The starting design is a 92-residue helical minibinder modelled against bacterial pyruvate ferredoxin oxidoreductase.

Target sequence: MKEIRIHGRGGQGSVVLAELIAMAAWNQGKFSQAFPYLGGGGERRGAPVQSFARISDKPIRLRCRVQTPDYVIVQDPALVELVDVTRGLKPNGLVLVNGAVVPAKLLNAGFRVYAVPASEMALKETGRGIPNTPMLGAFARVTGELSLDSVLAAVGQKFSGEIRRINEIAVTVGYNSAPGLGREGE

Starting binder: MIKKEQVEYIEEFFKALEKAGPKERLELVYERIIGNIPFFELEIFEIKEDLDEGYINEEEADKRFEKYLDKIKKIFNENLEEFLKAEEEKNQ

In silico complex, binder last:
């Protein structure tokens, strides 16, 4: 089982990102789940929020928050200073951060850490700085959990028309901007 | 590739829906779709929250849910079609 925790703010599409991860995994023959943290009023806009995804070869019985993630995604780099984003992250864990550079606090924390300027990519490709679809592409590339084809299929299942086409481009740009753990050319 | 276990899980979900009343249907979607079938809508979370907070009753919640049930059925049919296609290729 692989567990993903997403740190973001309201309006950054963190629940949609979790959903797309889970959908891509399902398209690859995996069981999956995605859900928001629904623990409080006043966390709906601009506030720090969390979303979660799980991927498994077998049906998932867990319904609790992800407390020991394999992967952490940080959609707002300012959260690195406000929240312990690596809390419970496994020793071989990976952090993917929206930003031009890896935040200094994470550089010597003993985790694999990657940064992609997903908000800038989203603004260029979609006209809005919502980082979720370039982050999805980068996540697929750095983790190897998801193929680009499965991610593009998930985008096509979620979006339609012009929004679909723009987000397919944004995902692909995010994917190509990150170092790969999976081999794309085999 | 969609696998047999995924198709069977979806089939069991729809069989359970056939026997469920309005409140039970919403709970089944929450437990099964969100739990193991990732093709949910954010509105399912909103319907559940509105019901739990008392802003809508069970009948209103079920009406809002019904407009998304056809999307879940479409996803199931697409998953079934992909599975059957993969099974046909094995027999060639």
């Amino acid at each position: 089982m692989k567990e993903i925790r997403i740190h973001g703010r309201g309006g950054q599409g963190s629940v949609v990102l979790a959903e797309l991860i889970a959908m891509a995994a399902w398209n690859q023959g995996k069981f999956s789940q995605a859900f928001p943290y629904l623990g409080g009023g006043g966390e709906r806009r601009g506030a720090p929020v969390q979303s979660f995804a799980r991927i498994s070869d077998k049906p998932i019985r867990l319904r609790c928050r992800v407390q020991t993630p394999d992967y952490v995604i940080v959609q707002d780099p300012a959260l690195v200073e406000l929240v312990d984003v690596t809390r419970g992250l496994k020793p071989n864990g990976l952090v993917l951060v929206n930003g031009a550079v890896v935040p200094a606090k994470l550089l010597n924390a003993g985790f694999r850490v990657y940064a992609v300027p997903a908000s800038e990519m989203a603004l260029k490709e979609t006209g809005r700085g919502i980082p979720n679809t370039p982050m999805l592409g980068a996540f697929a590339r750095v983790t190897g959990e998801l193929s680009l084809d499965s991610v593009l299929a998930a985008v096509g299942q979620k979006f339609s028309g012009e929004i679909r086409r723009i987000n397919e481009i944004a995902v692909t740009v995010g994917y190509n901007s990150a170092p790969g753990l999976g081999r794309e050319g085999e | 590739m969609i696998k047999k276990e995924q198709v069977e899980y979806i089939e069991e979900f729809f069989k359970a829906l056939e026997k469920a009343g309005p409140k039970e249907r919403l709970e089944l979607v929450y437990e099964r779709i969100i739990g193991n079938i990732p093709f949910f809508e954010l509105e399912i979370f909103e319907i559940k929250e509105d019901l739990d907070e008392g802003y809508i009753n069970e009948e209103e919640a079920d009406k809002r849910f019904e407009k998304y049930l056809d999307k879940i059925k479409k996803i199931f049919n697409e998953n079934l079609e992909e599975f059957l296609k993969a099974e046909e290729e094995k027999n060639q």

The binder's first helix lies against target Trp26 and Phe31, and its fourth reaches Trp26 through Asn79. Pro38 and Phe39, in the central loop, cover the target helix bearing Met23 and Trp26, while the third helix runs past target Val15, Phe35 and Pro36. All structures and binding effects here come from prediction, not laboratory measurement.

## Trial 1: Ile34Val and Glu41Thr

Prediction places Ile34Val with Glu41Thr far above the starting design. Residue 34 only grazes the target either way. Glu41's salt bridge to target Lys158 gives way to a hydrogen bond from Thr41's backbone to target Glu19, and binder Ile75 now meets target Gln157. Removing an acid near Glu19 plausibly helps, though neither swap is isolated. This becomes the working design.

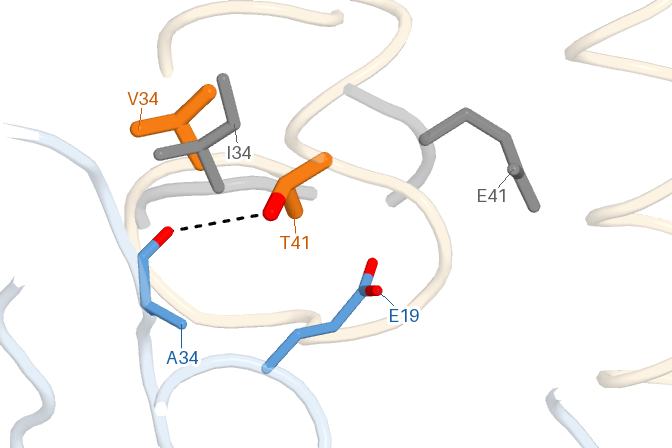
Glu41Thr and Ile34Val, with the old binder overlaid on the new pose, old side chains gray, new ones orange, and target Glu19 and Ala34 blue. Each close-up shows one of several predicted models, with close polar atoms joined by dashes; the text counts only contacts that most of the models share.

## Trial 2: Pro38Met and Leu42His

Should Pro38Met and Leu42His be made, recognition is predicted to deteriorate relative to the working design. Proline rests on target Ala22, Met23 and Trp26, whereas methionine lies against target Gln33 and Ala34. His42 still touches target Val15, but neighbouring loop contacts disappear, suggesting a less well seated loop.

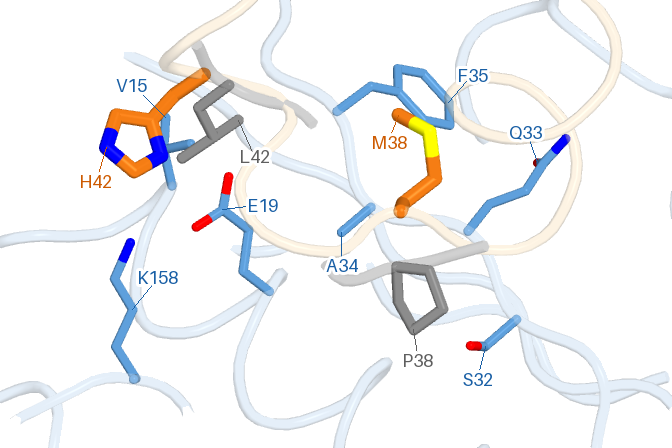
Pro38Met and Leu42His with target Val15, Glu19, Gln33 and Ala34.

## Trial 3: Gln6Thr and Gly35Asn

Introduced together, Gln6Thr and Gly35Asn severely compromise predicted affinity. Gln6 hydrogen-bonds to the backbone of target Trp26 and Lys30; threonine, probably too short, keeps only packing against Trp26. Asn35 preserves the backbone bond to target Gln33, so suspicion falls on position 6, without clearing its partner.

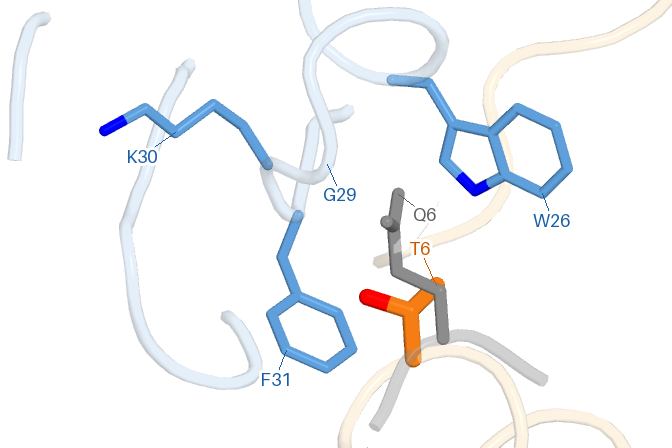
Gln6Thr beside target Trp26, Gly29, Lys30 and Phe31.

## Trial 4: Val34Leu and Thr41Asp

The computed binding call for Val34Leu with Thr41Asp is a large loss. Leu34, like valine, only brushes target Gln33. Asp41 loses the backbone bond to target Glu19 and finds no stable replacement, consistent with an acid being unwelcome beside that glutamate.

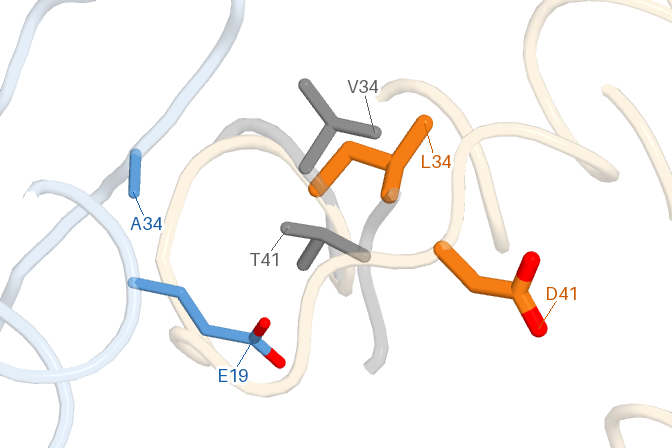
Thr41Asp and Val34Leu near target Glu19 and Ala34.

## Trial 5: Pro38Lys and Phe39Asn

The binder bearing Pro38Lys and Phe39Asn is expected to stick far worse than the working design. No reliable pose emerges. Both original rings cover target Met23 and Trp26, and polar replacements presumably suit that greasy surface poorly.

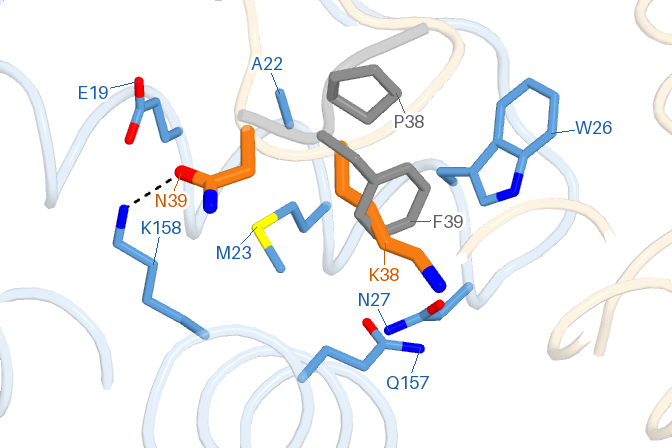
Pro38Lys and Phe39Asn with target Ala22, Met23, Trp26 and Gln157.

## Trial 6: Phe39Trp and Ile75Trp

For Phe39Trp with Ile75Trp, the predicted verdict is a loss. Trp39 keeps phenylalanine's partners, but Trp75 gives up isoleucine's contact with target Gln157. Hydrogen bonds to target Glu19 and Trp26 also go, perhaps because the added bulk displaces neighbours.

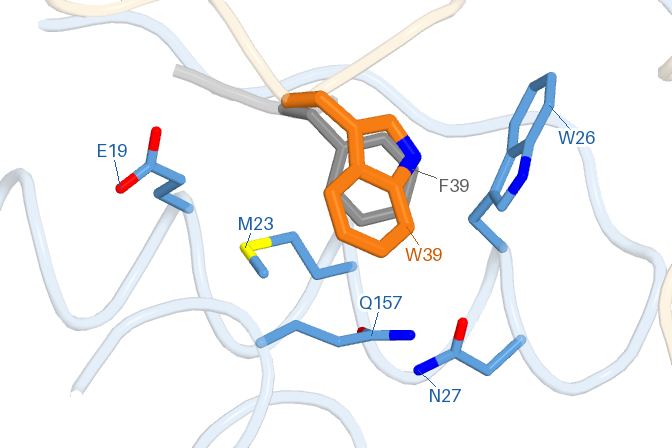
Phe39Trp against target Met23, Trp26 and Gln157.

## Trial 7: Gln6Thr and Asn79Leu

Modelling puts Gln6Thr with Asn79Leu far below the working design. Both original amides hydrogen-bond to target Trp26, Gln6 through the target's backbone. Losing them is a plausible cause, but the variant's placement is too uncertain to read new contacts.

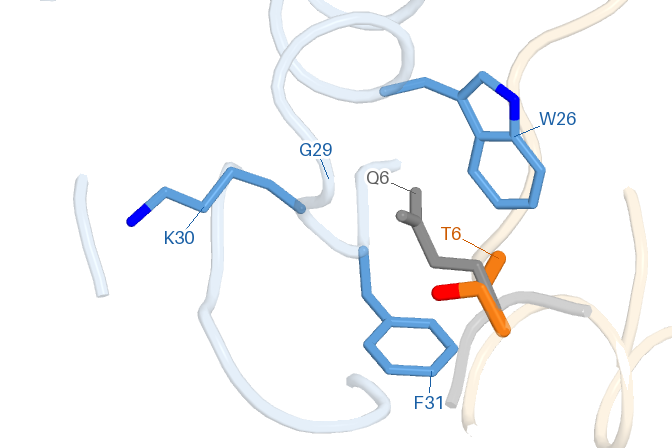
Gln6Thr with target Trp26, Gly29, Lys30 and Phe31.

## Trial 8: Glu12Asp and Leu42Phe

With Glu12Asp and Leu42Phe, recognition is predicted to improve. Residue 12 has no lasting target contact in either form. Phe42 retains leucine's contact with target Val15, while binder Glu43 gains a salt bridge to target Lys158, despite approaching target Glu19. The larger hydrophobic ring may seat the third helix better, though its contribution is not isolated. Both swaps enter the working design.

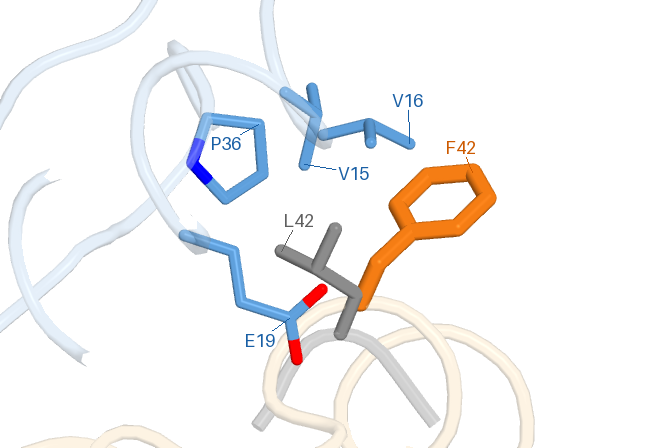
Leu42Phe among target Val15, Val16, Glu19 and Pro36.

## Trial 9: Tyr9Met and Phe45Tyr

Tyr9Met and Phe45Tyr leave modelled affinity about the same. Met9 keeps target Phe31 and adds target Trp26 and Pro59, while Tyr45 keeps target Phe35 and Pro36 but leaves target Leu38. Binder Ile2 and Asn36 also shed packing, so gains and losses may cancel. Neither swap is kept.

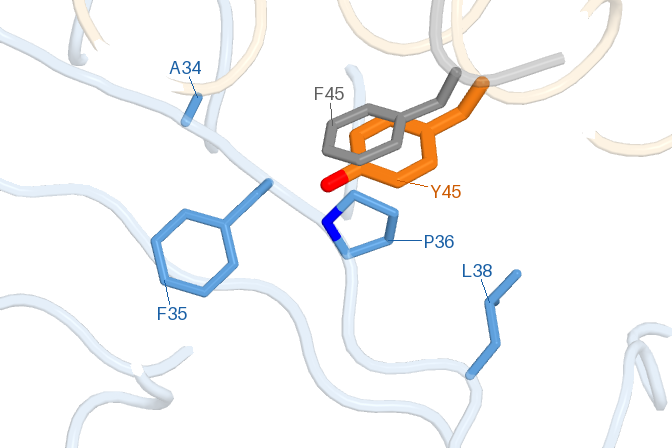
Phe45Tyr beside target Phe35, Pro36 and Leu38.

## Trial 10: Phe40Tyr and Phe45Glu

The binding prediction for Phe40Tyr with Phe45Glu is a loss. Tyr40 adds a hydrogen bond to the backbone of target Gln157, but Glu45 abandons target Phe35, Pro36 and Leu38, a nonpolar patch unlikely to welcome a carboxylate. Binder Glu43 also loses its salt bridge.

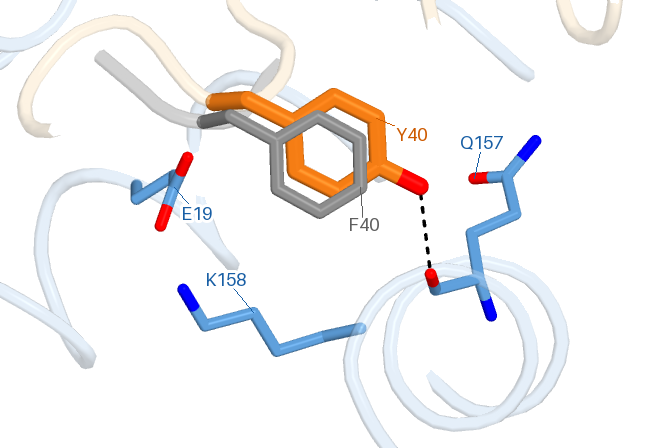
Phe40Tyr near target Glu19, Gln157 and Lys158.

## Trial 11: Met1Ser and Phe40Glu

Carrying Met1Ser and Phe40Glu, the binder is predicted to hold less well than the working design. Ser1 preserves the backbone bonds to target Asn27 and Gly29. Glu40 pairs with target Lys158 in place of binder Glu43 and sits near target Glu19, apparently sacrificing a ring for no net electrostatic benefit.

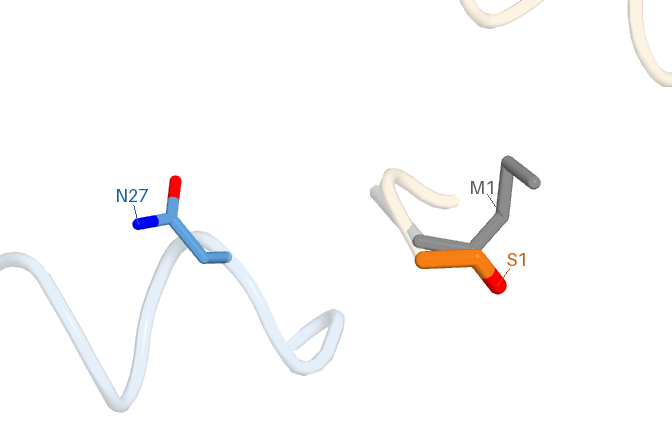
Met1Ser beside target Asn27.

## Trial 12: Gln6Met and Pro38Met

Gln6Met with Pro38Met draws a computed verdict of a large loss, and no dependable pose. Methionine cannot reproduce Gln6's hydrogen bonds to the target backbone, nor the rigidity of the proline that sat against target Ala22, Trp26 and Ser32. Either could be responsible.

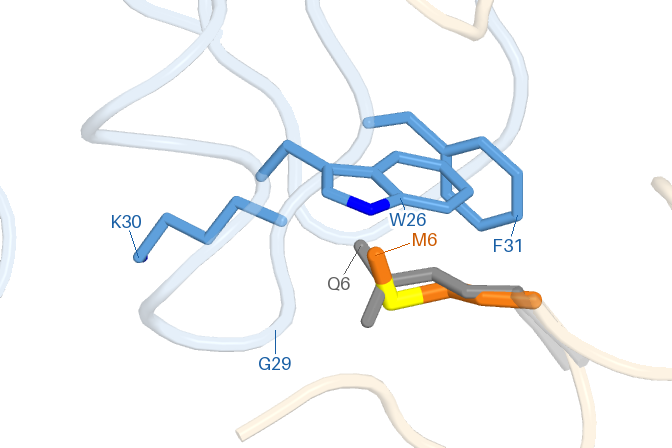
Gln6Met with target Trp26, Gly29, Lys30 and Phe31.

## Trial 13: Pro38Ile and Asn79Glu

Pro38Ile with Asn79Glu falls far below the working design in predicted binding. Both original residues touch target Trp26, and the variant cannot be placed with confidence. Hydrophobicity alone may not replace proline's shape, although the new charge at 79 could also matter.

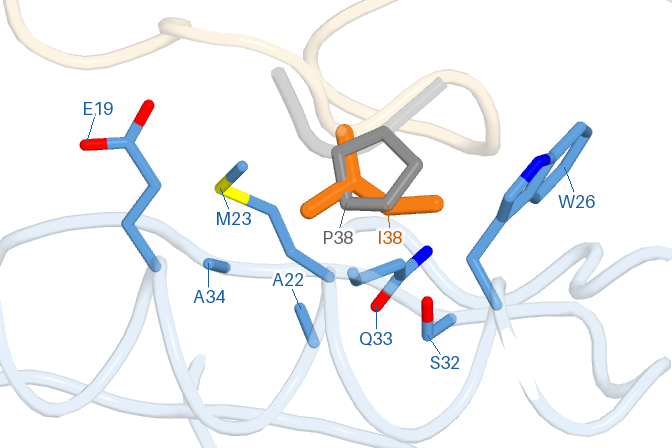
Pro38Ile with target Ala22, Met23, Trp26 and Ser32.

## Trial 14: Tyr68Lys and Asn79Gln

Should Tyr68Lys and Asn79Gln be made, recognition is expected to improve. Residue 68 makes no persistent target contact before or after. Gln79 keeps the hydrogen bond to target Trp26 and adds one to target Asn27, plausibly through its longer reach, while binder Lys3 settles against target Phe31. Their effects are not separated, and both swaps join the working design.

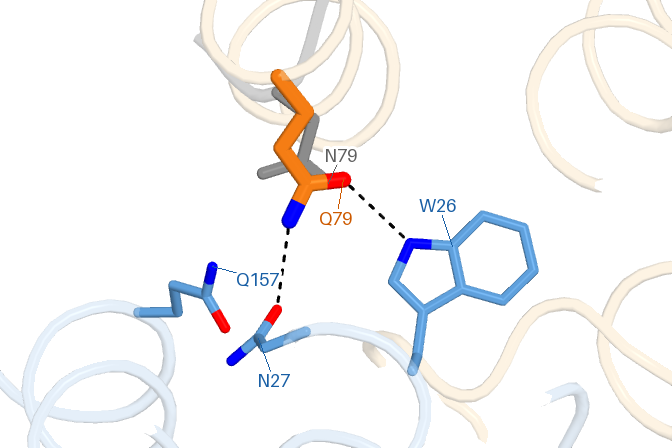
Asn79Gln near target Trp26, Asn27 and Gln157.

## Trial 15: Ile2Ser and Glu43Arg

Introducing Ile2Ser and Glu43Arg sharply reduces predicted affinity and leaves the pose unresolved. Serine removes a hydrophobic partner of target Trp26, and arginine reverses the charge that paired with target Lys158. Both are credible causes.

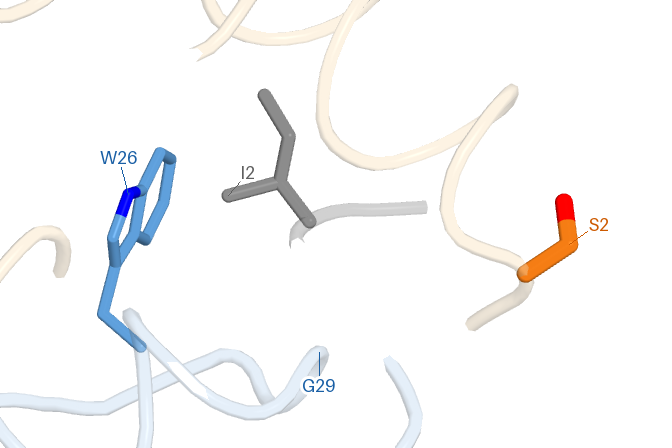
Ile2Ser, overlaid on the earlier design's pose, with target Trp26 and Gly29.

## Trial 16: Gln6Val and Gln79Ser

The modelled call for Gln6Val with Gln79Ser is a heavy loss. Val6 still touches target Trp26 and Phe31 but lacks glutamine's hydrogen bonds. Ser79 merely grazes Trp26, its bonds gone too, and binder Lys3 loses several contacts. Packing seems a poor substitute for these amides.

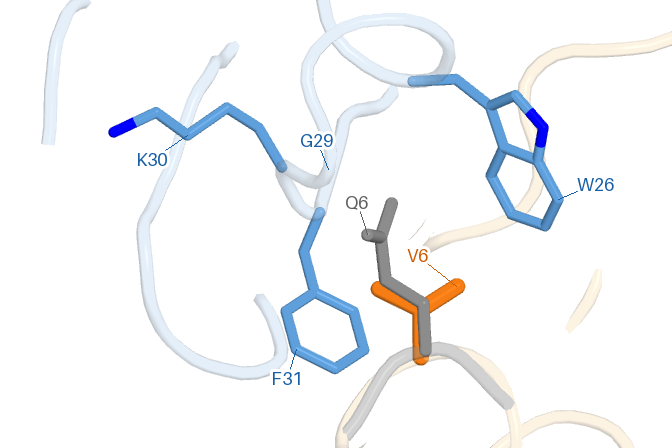
Gln6Val beside target Trp26, Gly29, Lys30 and Phe31.

## Trial 17: Glu31Asp and Phe40Pro

The binder with Glu31Asp and Phe40Pro is predicted to stick much worse than the working design. Asp31 gains a backbone bond to target Arg63, which glutamate only skimmed. Proline has no backbone NH, so residue 40's bond to target Glu19 disappears; a new one from binder Phe42 apparently does not compensate.

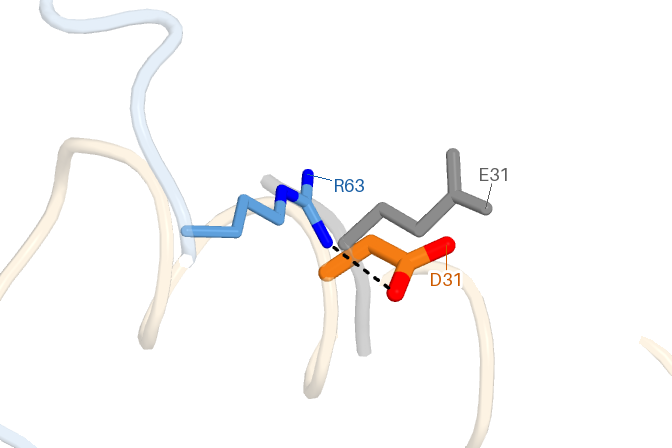
Glu31Asp beside target Arg63.

## Trial 18: Glu5Trp and Gln79Ile

For Glu5Trp with Gln79Ile, the predicted verdict is a large loss. Trp5 keeps target Phe31 and adds target Lys30, but Ile79 trades hydrogen bonds to target Trp26 and Asn27 for packing against Trp26. Binder Lys3 also loses its bonds to the target backbone, so lost polar contacts probably outweigh the added surface.

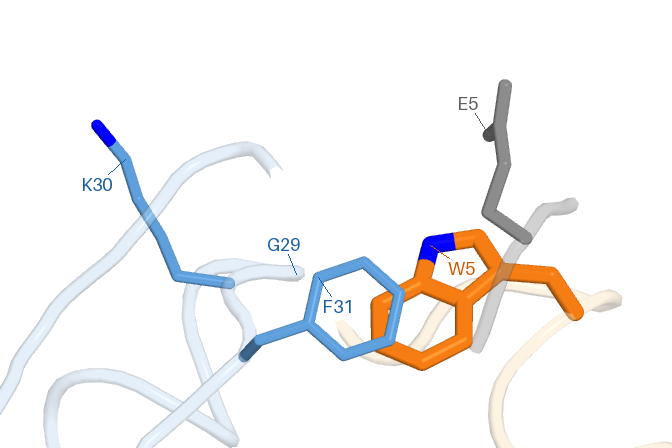
Glu5Trp with target Gly29, Lys30 and Phe31.

## What this target wants

The best design comes from trial 14 and carries Glu12Asp, Ile34Val, Glu41Thr, Leu42Phe, Tyr68Lys and Asn79Gln. Its predicted binding is far better than the start's, with a confidently modelled interface.

Final binder: MIKKEQVEYIEDFFKALEKAGPKERLELVYERIVGNIPFFTFEIFEIKEDLDEGYINEEEADKRFEKKLDKIKKIFNEQLEEFLKAEEEKNQ

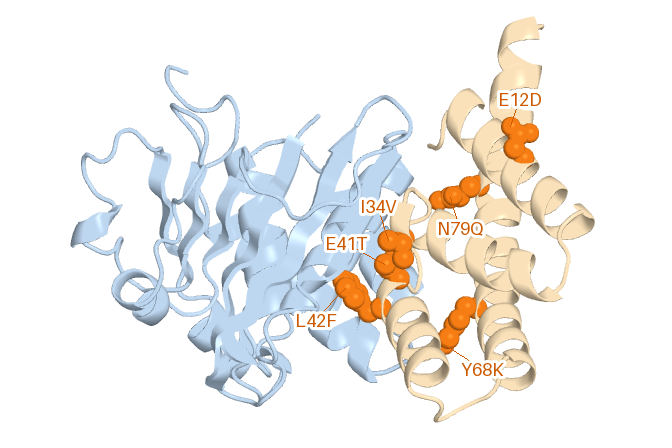
The final complex, with the target pale blue, the binder pale orange and changed side chains as orange spheres.

The predictions favor surrounding target Trp26 with both packing and hydrogen bonds. Binder Ile2, Ile10, Pro38 and Phe39 supply the nonpolar surface, Gln6 bonds to the target backbone, and Gln79 bridges target Trp26 and Asn27. On the binder's third helix they favor aromatic rings: Phe42, which in the final model spans target Val15, Glu19, Ala34, Phe35 and Pro36, and Phe45 beside it. Near target Glu19, they favor available backbone NH groups at binder positions 40 and 41, a neutral threonine at 41, and Glu43 paired with target Lys158.

They disfavor replacing binder Gln6 or Pro38, acids at 40, 41 or 45, proline at 40, and non-amide side chains at 79. Because every swap was tried with a partner, each of these preferences remains an inference.